Minibinder variants against a Halomonas DUF7282 protein

The target was a DUF7282 domain-containing protein from Halomonas, possibly a single domain of the full protein. Its binding site consisted mostly of loops, with a few strand residues, and mixed hydrophobic side chains with prolines, glycines and several charged groups.

Target sequence: MMLRYSLAAAALTFGLAGTAAAQSLEVSAQSAGDTATVDAVDVDEAAFVVVHESDAEGNIVAPASIGHAAVAAGVETAIRIPLEREVTAGERLFVMLHRDSGEPGVYEFGPGSVDVDPPMIREGKPVVRPVPVQ

Starting binder sequence: QEGLTREQKIQLATEKFQRALKMAIKLTEIFAEAVKASEGKGLSTDEEISIWGNWLMNLFKDIIESYEKDLKNA

The two are predicted to dock like this:
């Protein structure tokens, strides 16, 4: 019994398989004061670095935030974020990346306005870092 | 609002509420899929689940309260 296998030349034409750019957020413990600092971000699109505070139970407060800064695609380091209030030792902050999906360079996510500039998602999770104020 | 009736204000508020709720539901579905794809319990995912869960809960609360406020002010 002779089995014939036709040589099927599967010419797989791949376009360049781009690796998705890593999205990262590096944040250290914060000093008390009216400014947060972010060590580095690496994003593949225009974004915002956003500071959320804790409630009395230590849980993240949203959609309200206490400060933000716009970042361009690529790597940015030593980012200073003005805060709308002073933070004090013993507080816990959450630094989160948001997409810039509404008006470019204008952070529009907040109370009553949650349909633009949503959280950045990586591997099905928000990009967020809890950090203490010292 | 100049030029807007009470009915028009209610319709705009309802449309904003529906868009916001759709966004929140989509984020919830993304989160649920990530949890199901996770191999283990008790990893760093416990803290991530707590942060994301509380963030979503506060988002839904804001969406509902904002809509109630808009209806009351219409």

The 74-residue minibinder faced the site with two helices. All structures and binding outcomes described here were inferred by computation, and none was measured. Each design was built on, and compared with, the best one so far, called the template.

Design 1. Leu59Phe enlarged a helix 2 residue that lay against target Phe109 and Val114. The design came out behind in the prediction, and leucine stayed. The binder could not be placed reliably on the target, so it was only a guess that the rigid ring fitted poorly between these loop residues.

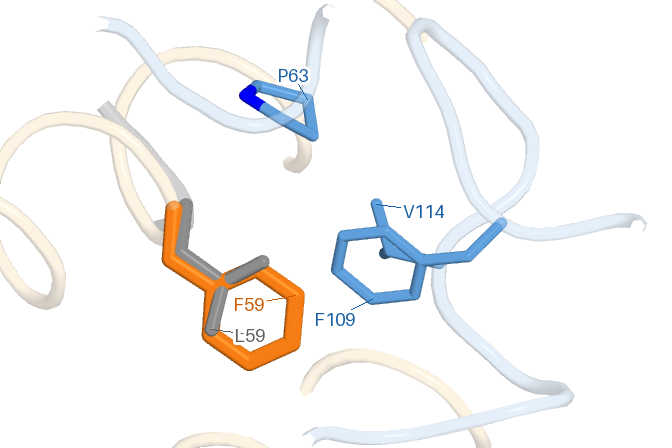
Leu59Phe is shown with the old side chain in gray, the new one in orange, and target Pro63, Phe109 and Val114 in blue. Here and below, any dashes link polar atoms that lie close in one sampled model; some don't hold up in repeat predictions, and the text doesn't count them.

Design 2. Asn58Glu replaced a helix 2 amide that hydrogen-bonded to the backbone of target Ile60. The prediction put it level with the template, which was kept. Glu58 rested on target Ala62 instead, and binder Met23 lost contact with target Asp115. The hydrogen bond appeared dispensable, or the new packing made up for it.

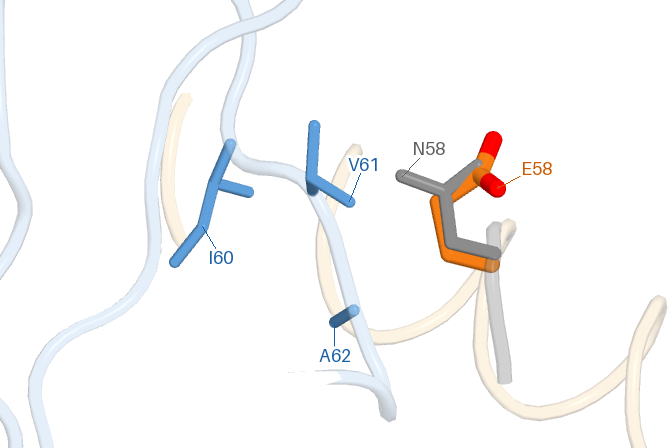
Asn58Glu is shown beside target Ile60, Val61 and Ala62.

Design 3. Trp55Phe reduced the helix 2 aromatic that sat among target Ile60, Ala62, Met96, Phe109 and Pro119. This design came out far ahead in the prediction and became the template. Phe55 touched the same five residues, while binder Met23 let go of target Asp115. The contacts did not explain the gain, though the smaller ring, which lacks a polar NH, may have fitted this hydrophobic pocket more easily.

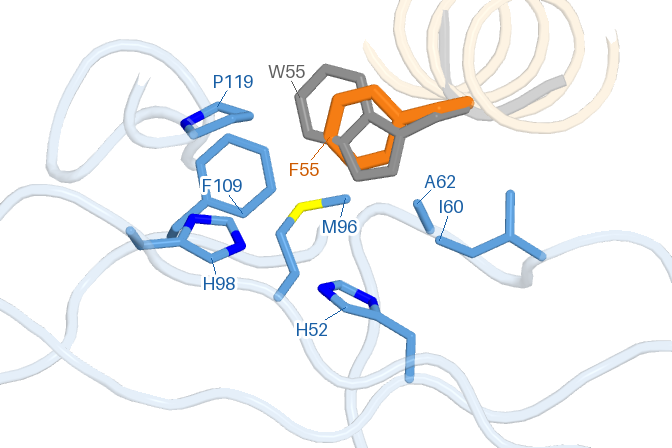
Trp55Phe is shown among target Ile60, Ala62, Met96, Phe109 and Pro119.

Design 4. Ser66Gln lengthened a helix 2 residue that only grazed target Gly112. Predicted binding was about the same, and the mutation was set aside. Gln66 reached that glycine more fully, but contact at this edge of the site seemed to add little.

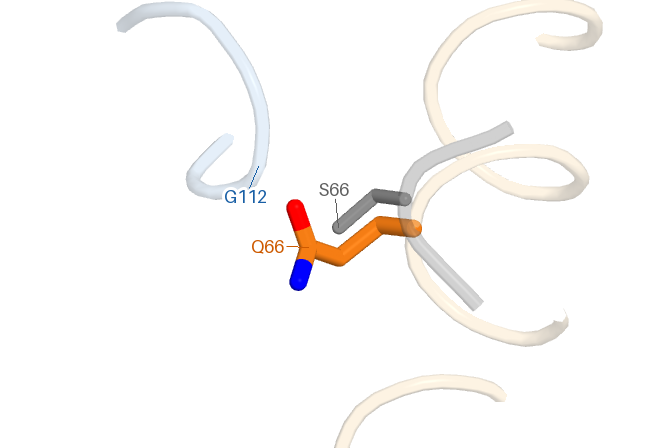
Ser66Gln is shown next to target Gly112.

Design 5. Ile51Trp put a large ring on helix 2, where isoleucine met Phe94 and Pro130 on the target's strands. It came out neither ahead nor behind in the prediction and was not kept. Trp51 held both contacts and added target Ile60. Binder Ser50 replaced Asn54 in hydrogen-bonding to target Asn59, binder Ala20 met target Asp115, and binder Asn58 lost its backbone bond. Gains and losses may have cancelled.

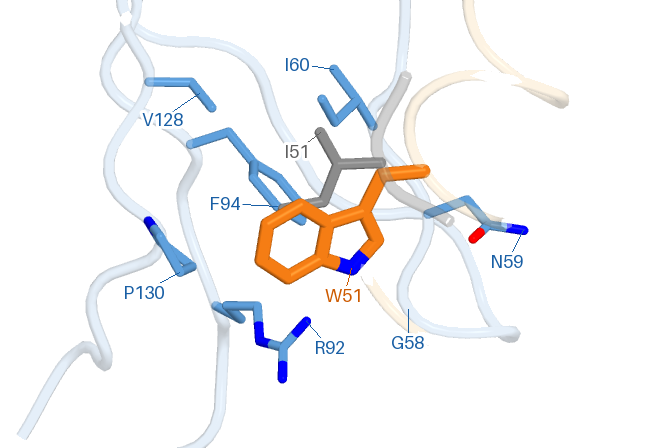
Ile51Trp is shown with target Asn59, Ile60, Phe94 and Pro130.

Design 6. Ile30Tyr/Asn54Ser changed both helices. Ile30 on helix 1 had touched target Ile121 and Gly124, and Asn54 on helix 2 had hydrogen-bonded to target Asn59. The pair finished level in the prediction, leaving the template unchanged. Tyr30 kept the same partners, and Ser54 touched target Asn59 without the bond. New packing of binder Ile51 on target Ile60 and binder Trp52 on target Ile121 possibly offset that loss.

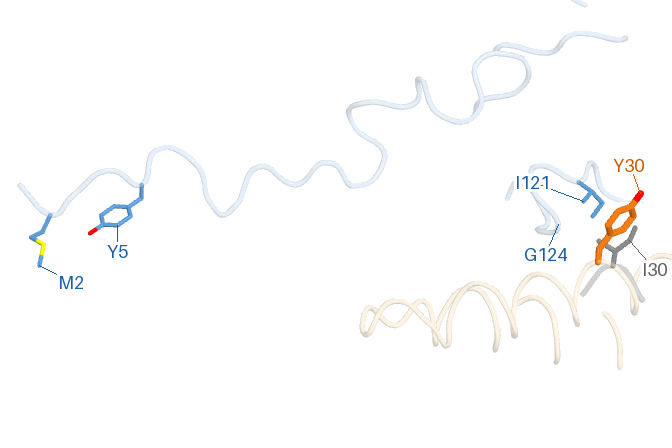
Ile30Tyr is shown with target Met2, Tyr5, Ile121 and Gly124.

Design 7. Ala20Asn placed an amide on helix 1, where alanine had scarcely reached target Val114 and Asp115. In the prediction it came out ahead, and it was carried forward. Asn20 hydrogen-bonded to the backbone of target Gly112, Val114 and Asp115 and leaned on Val114. Binder Met23, Trp52 and Leu59 also gained contacts. The amide, both a donor and an acceptor, probably suited the exposed backbone of this loop.

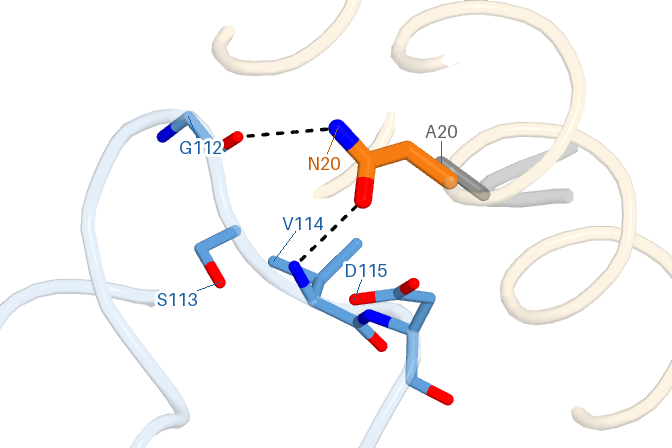
Ala20Asn is shown beside target Gly112, Ser113, Val114 and Asp115.

Design 8. Asn20Leu/Ser44Glu exchanged that backbone-bonding amide for a similarly sized hydrophobic group, and altered a binder loop serine that brushed target Lys125. The pair fell behind in the prediction and was dropped. Leu20 lay against target Gly112, Val114 and Asp115 without hydrogen bonds, Glu44 found no stable partner, and binder Met23 lost target Val114. The missing bonds were the likely cause, although neither mutation was tested alone.

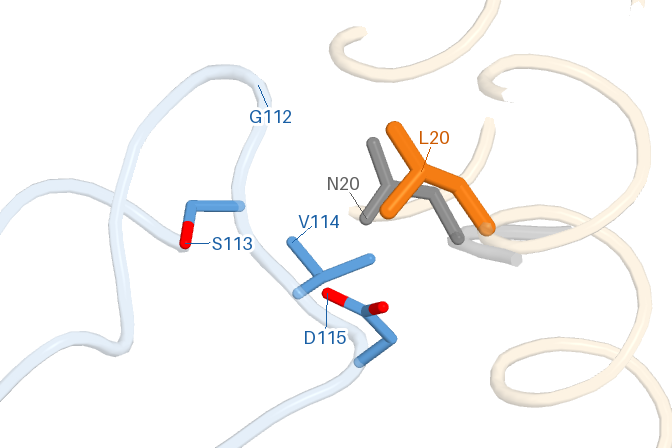
Asn20Leu is shown beside target Gly112, Ser113, Val114 and Asp115.

Design 9. Glu48Asp shortened the helix 2 acid that formed a salt bridge with target Lys125. The prediction hardly moved, so glutamate stayed. Asp48 still touched the lysine, but the bridge passed to binder Asp46, suggesting that a neighboring acid could stand in. Binder Ile49 and Ile51 picked up packing contacts, while Ala34 lost its own.

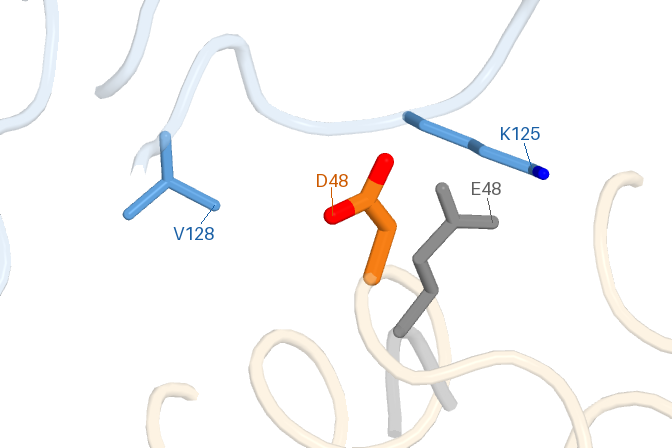
Glu48Asp is shown with target Lys125 and Val128.

Design 10. Ala37Lys added a positive charge at a helix 1 position with no lasting target contact. It tied with the template in the prediction and was not adopted. The lysine found no steady partner either, presumably because it lay outside the interface.

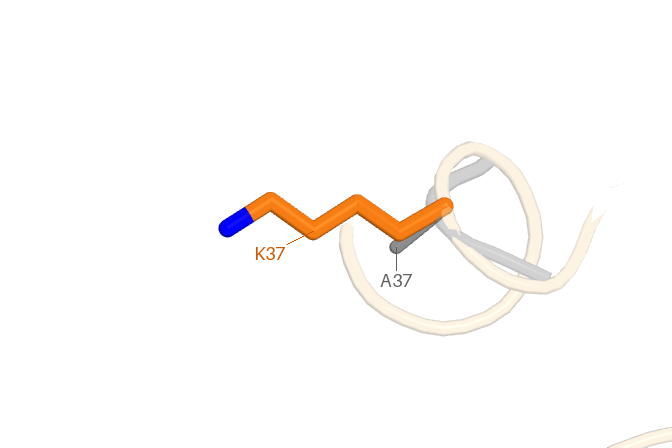
Ala37Lys is shown with no target residue near enough to draw.

Design 11. Ala34Gly removed a helix 1 methyl group that rested on target Gly124. The computed outcome was essentially unchanged, and alanine was retained. Gly34 made only faint contact there, which suggested that this small patch of packing contributed little.

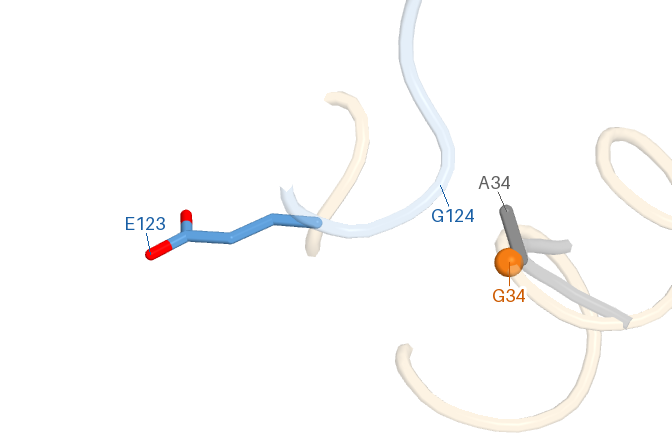
Ala34Gly is shown near target Glu123 and Gly124.

Design 12. Arg19Tyr replaced a helix 1 arginine that lay against target Asp115 and formed a salt bridge with it. The design came out even in the prediction, and the template stood. Tyr19 kept the packing without the charge pair. The bridge may have been worth little, as is common when water competes for surface charges.

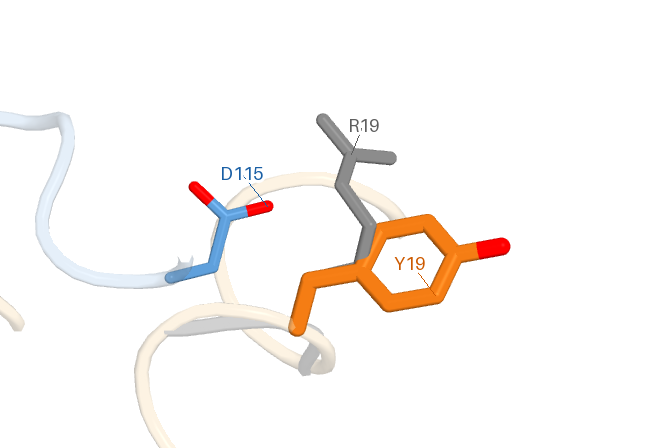
Arg19Tyr is shown next to target Asp115.

Design 13. Met23Tyr/Asp62Val altered a residue on each helix. Met23 on helix 1 had contacted target Val114, Asp115 and Pro118, while Asp62 on helix 2 had touched target Pro63 and Pro111 and hydrogen-bonded to the Gly112 backbone. The prediction placed the pair far behind, and it was discarded. Tyr23 retained only Asp115, Val62 kept the prolines but lost the bond, and binder Asn20 lost its bond to the target Asp115 backbone. Poorer packing, lost hydrogen bonds or both could have been responsible.

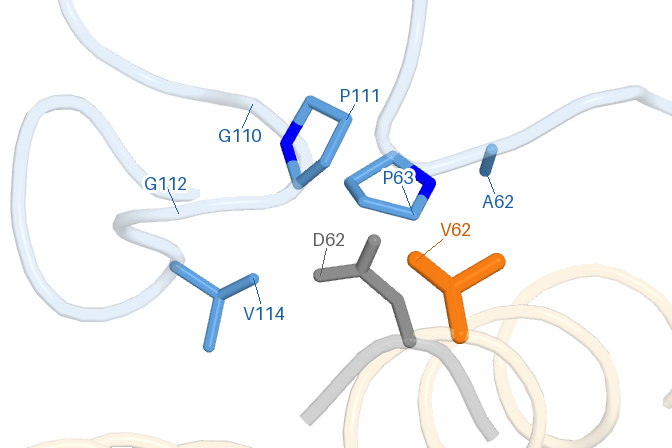
Asp62Val is shown with target Pro63, Pro111 and Gly112.

Design 14. Asn54Thr put a branched hydroxyl side chain on helix 2, in place of the amide bonded to target Asn59. It ran level in the prediction and was not retained. Thr54 packed against target Asn59 and Ile60 without the bond, and binder Ile51 lost target Pro130. As with serine here, the hydrogen bond seemed replaceable.

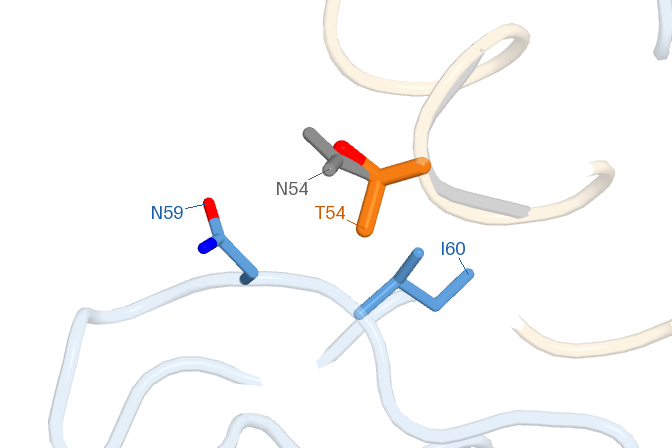
Asn54Thr is shown beside target Asn59 and Ile60.

Design 15. Leu59Pro changed the helix 2 leucine, which in this template touched target Pro63 and Phe109. The design came out far behind in the prediction, so leucine again stayed. Pro59 touched only target Val114. Contacts shifted along the helix, with binder Asn54 losing target Asn59 and binder Ile51 losing target Pro130, and binder Lys26 came near the similarly charged target Arg99. Proline lacks a backbone NH and probably distorted the helix, besides giving up leucine's fit.

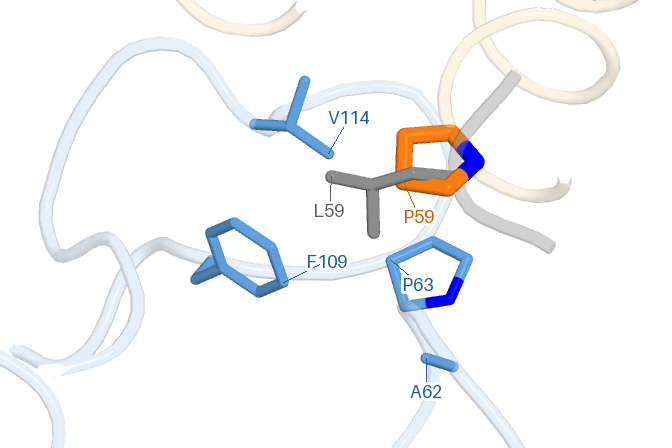
Leu59Pro is shown with target Ala62, Pro63, Phe109 and Val114.

Design 16. Ser44Leu/Trp52Thr changed the binder loop serine that skimmed target Lys125 and a helix 2 tryptophan that lay on target Ile121 and Pro126. Together they came out ahead in the prediction and entered the template. Leu44 packed against Lys125, Thr52 kept Pro126, and binder Leu27 now reached target Ile121. Leucine may have covered the lysine's hydrocarbon stem while threonine relieved crowding, but their contributions could not be separated.

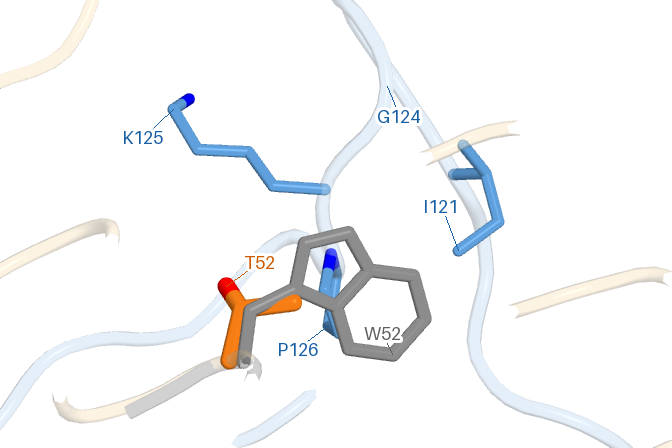
Trp52Thr is shown with target Ile121, Gly124, Lys125 and Pro126.

Design 16 was the best overall, carrying Ala20Asn/Ser44Leu/Trp52Thr/Trp55Phe. It came out far ahead of the starting binder in the prediction, with a confidently modelled interface.

Final binder sequence: QEGLTREQKIQLATEKFQRNLKMAIKLTEIFAEAVKASEGKGLLTDEEISITGNFLMNLFKDIIESYEKDLKNA

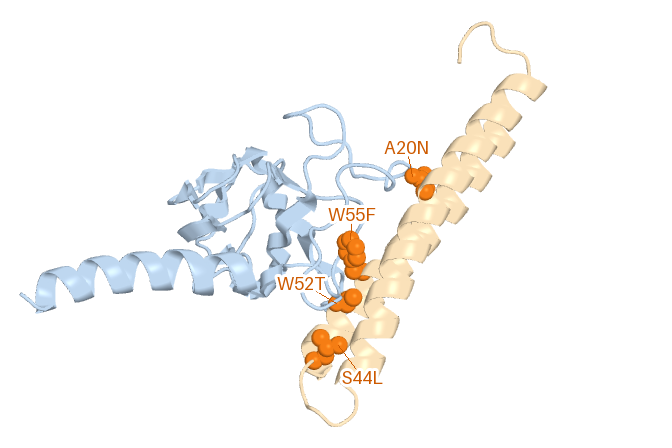
The final complex is shown with the target in pale blue, the binder in pale orange, and side chains that differ from the start as orange spheres.

Against this target, the predictions favored a hydrophobic center of well-matched size on binder helix 2. That meant phenylalanine over tryptophan at position 55, facing target Ile60, Ala62, Met96, Phe109 and Pro119, and leucine at 59. They also favored hydrogen bonds to the target backbone from Gly112 to Asp115, supplied by binder Asn20. Retaining binder Asp62 and flexible Met23 beside that loop was supported only as a pair, as was combining leucine at 44 with the smaller threonine at 52, near target Lys125 and Pro126.

The mutations tried at binder positions 19, 30, 34, 37, 48, 51, 54, 58 and 66 made little predicted difference, even when they added packing or removed a polar contact. The changes the predictions disfavored were phenylalanine and especially proline at 59, and the pairs Asn20Leu/Ser44Glu and Met23Tyr/Asp62Val, both of which gave up hydrogen bonds to the target's loop backbone.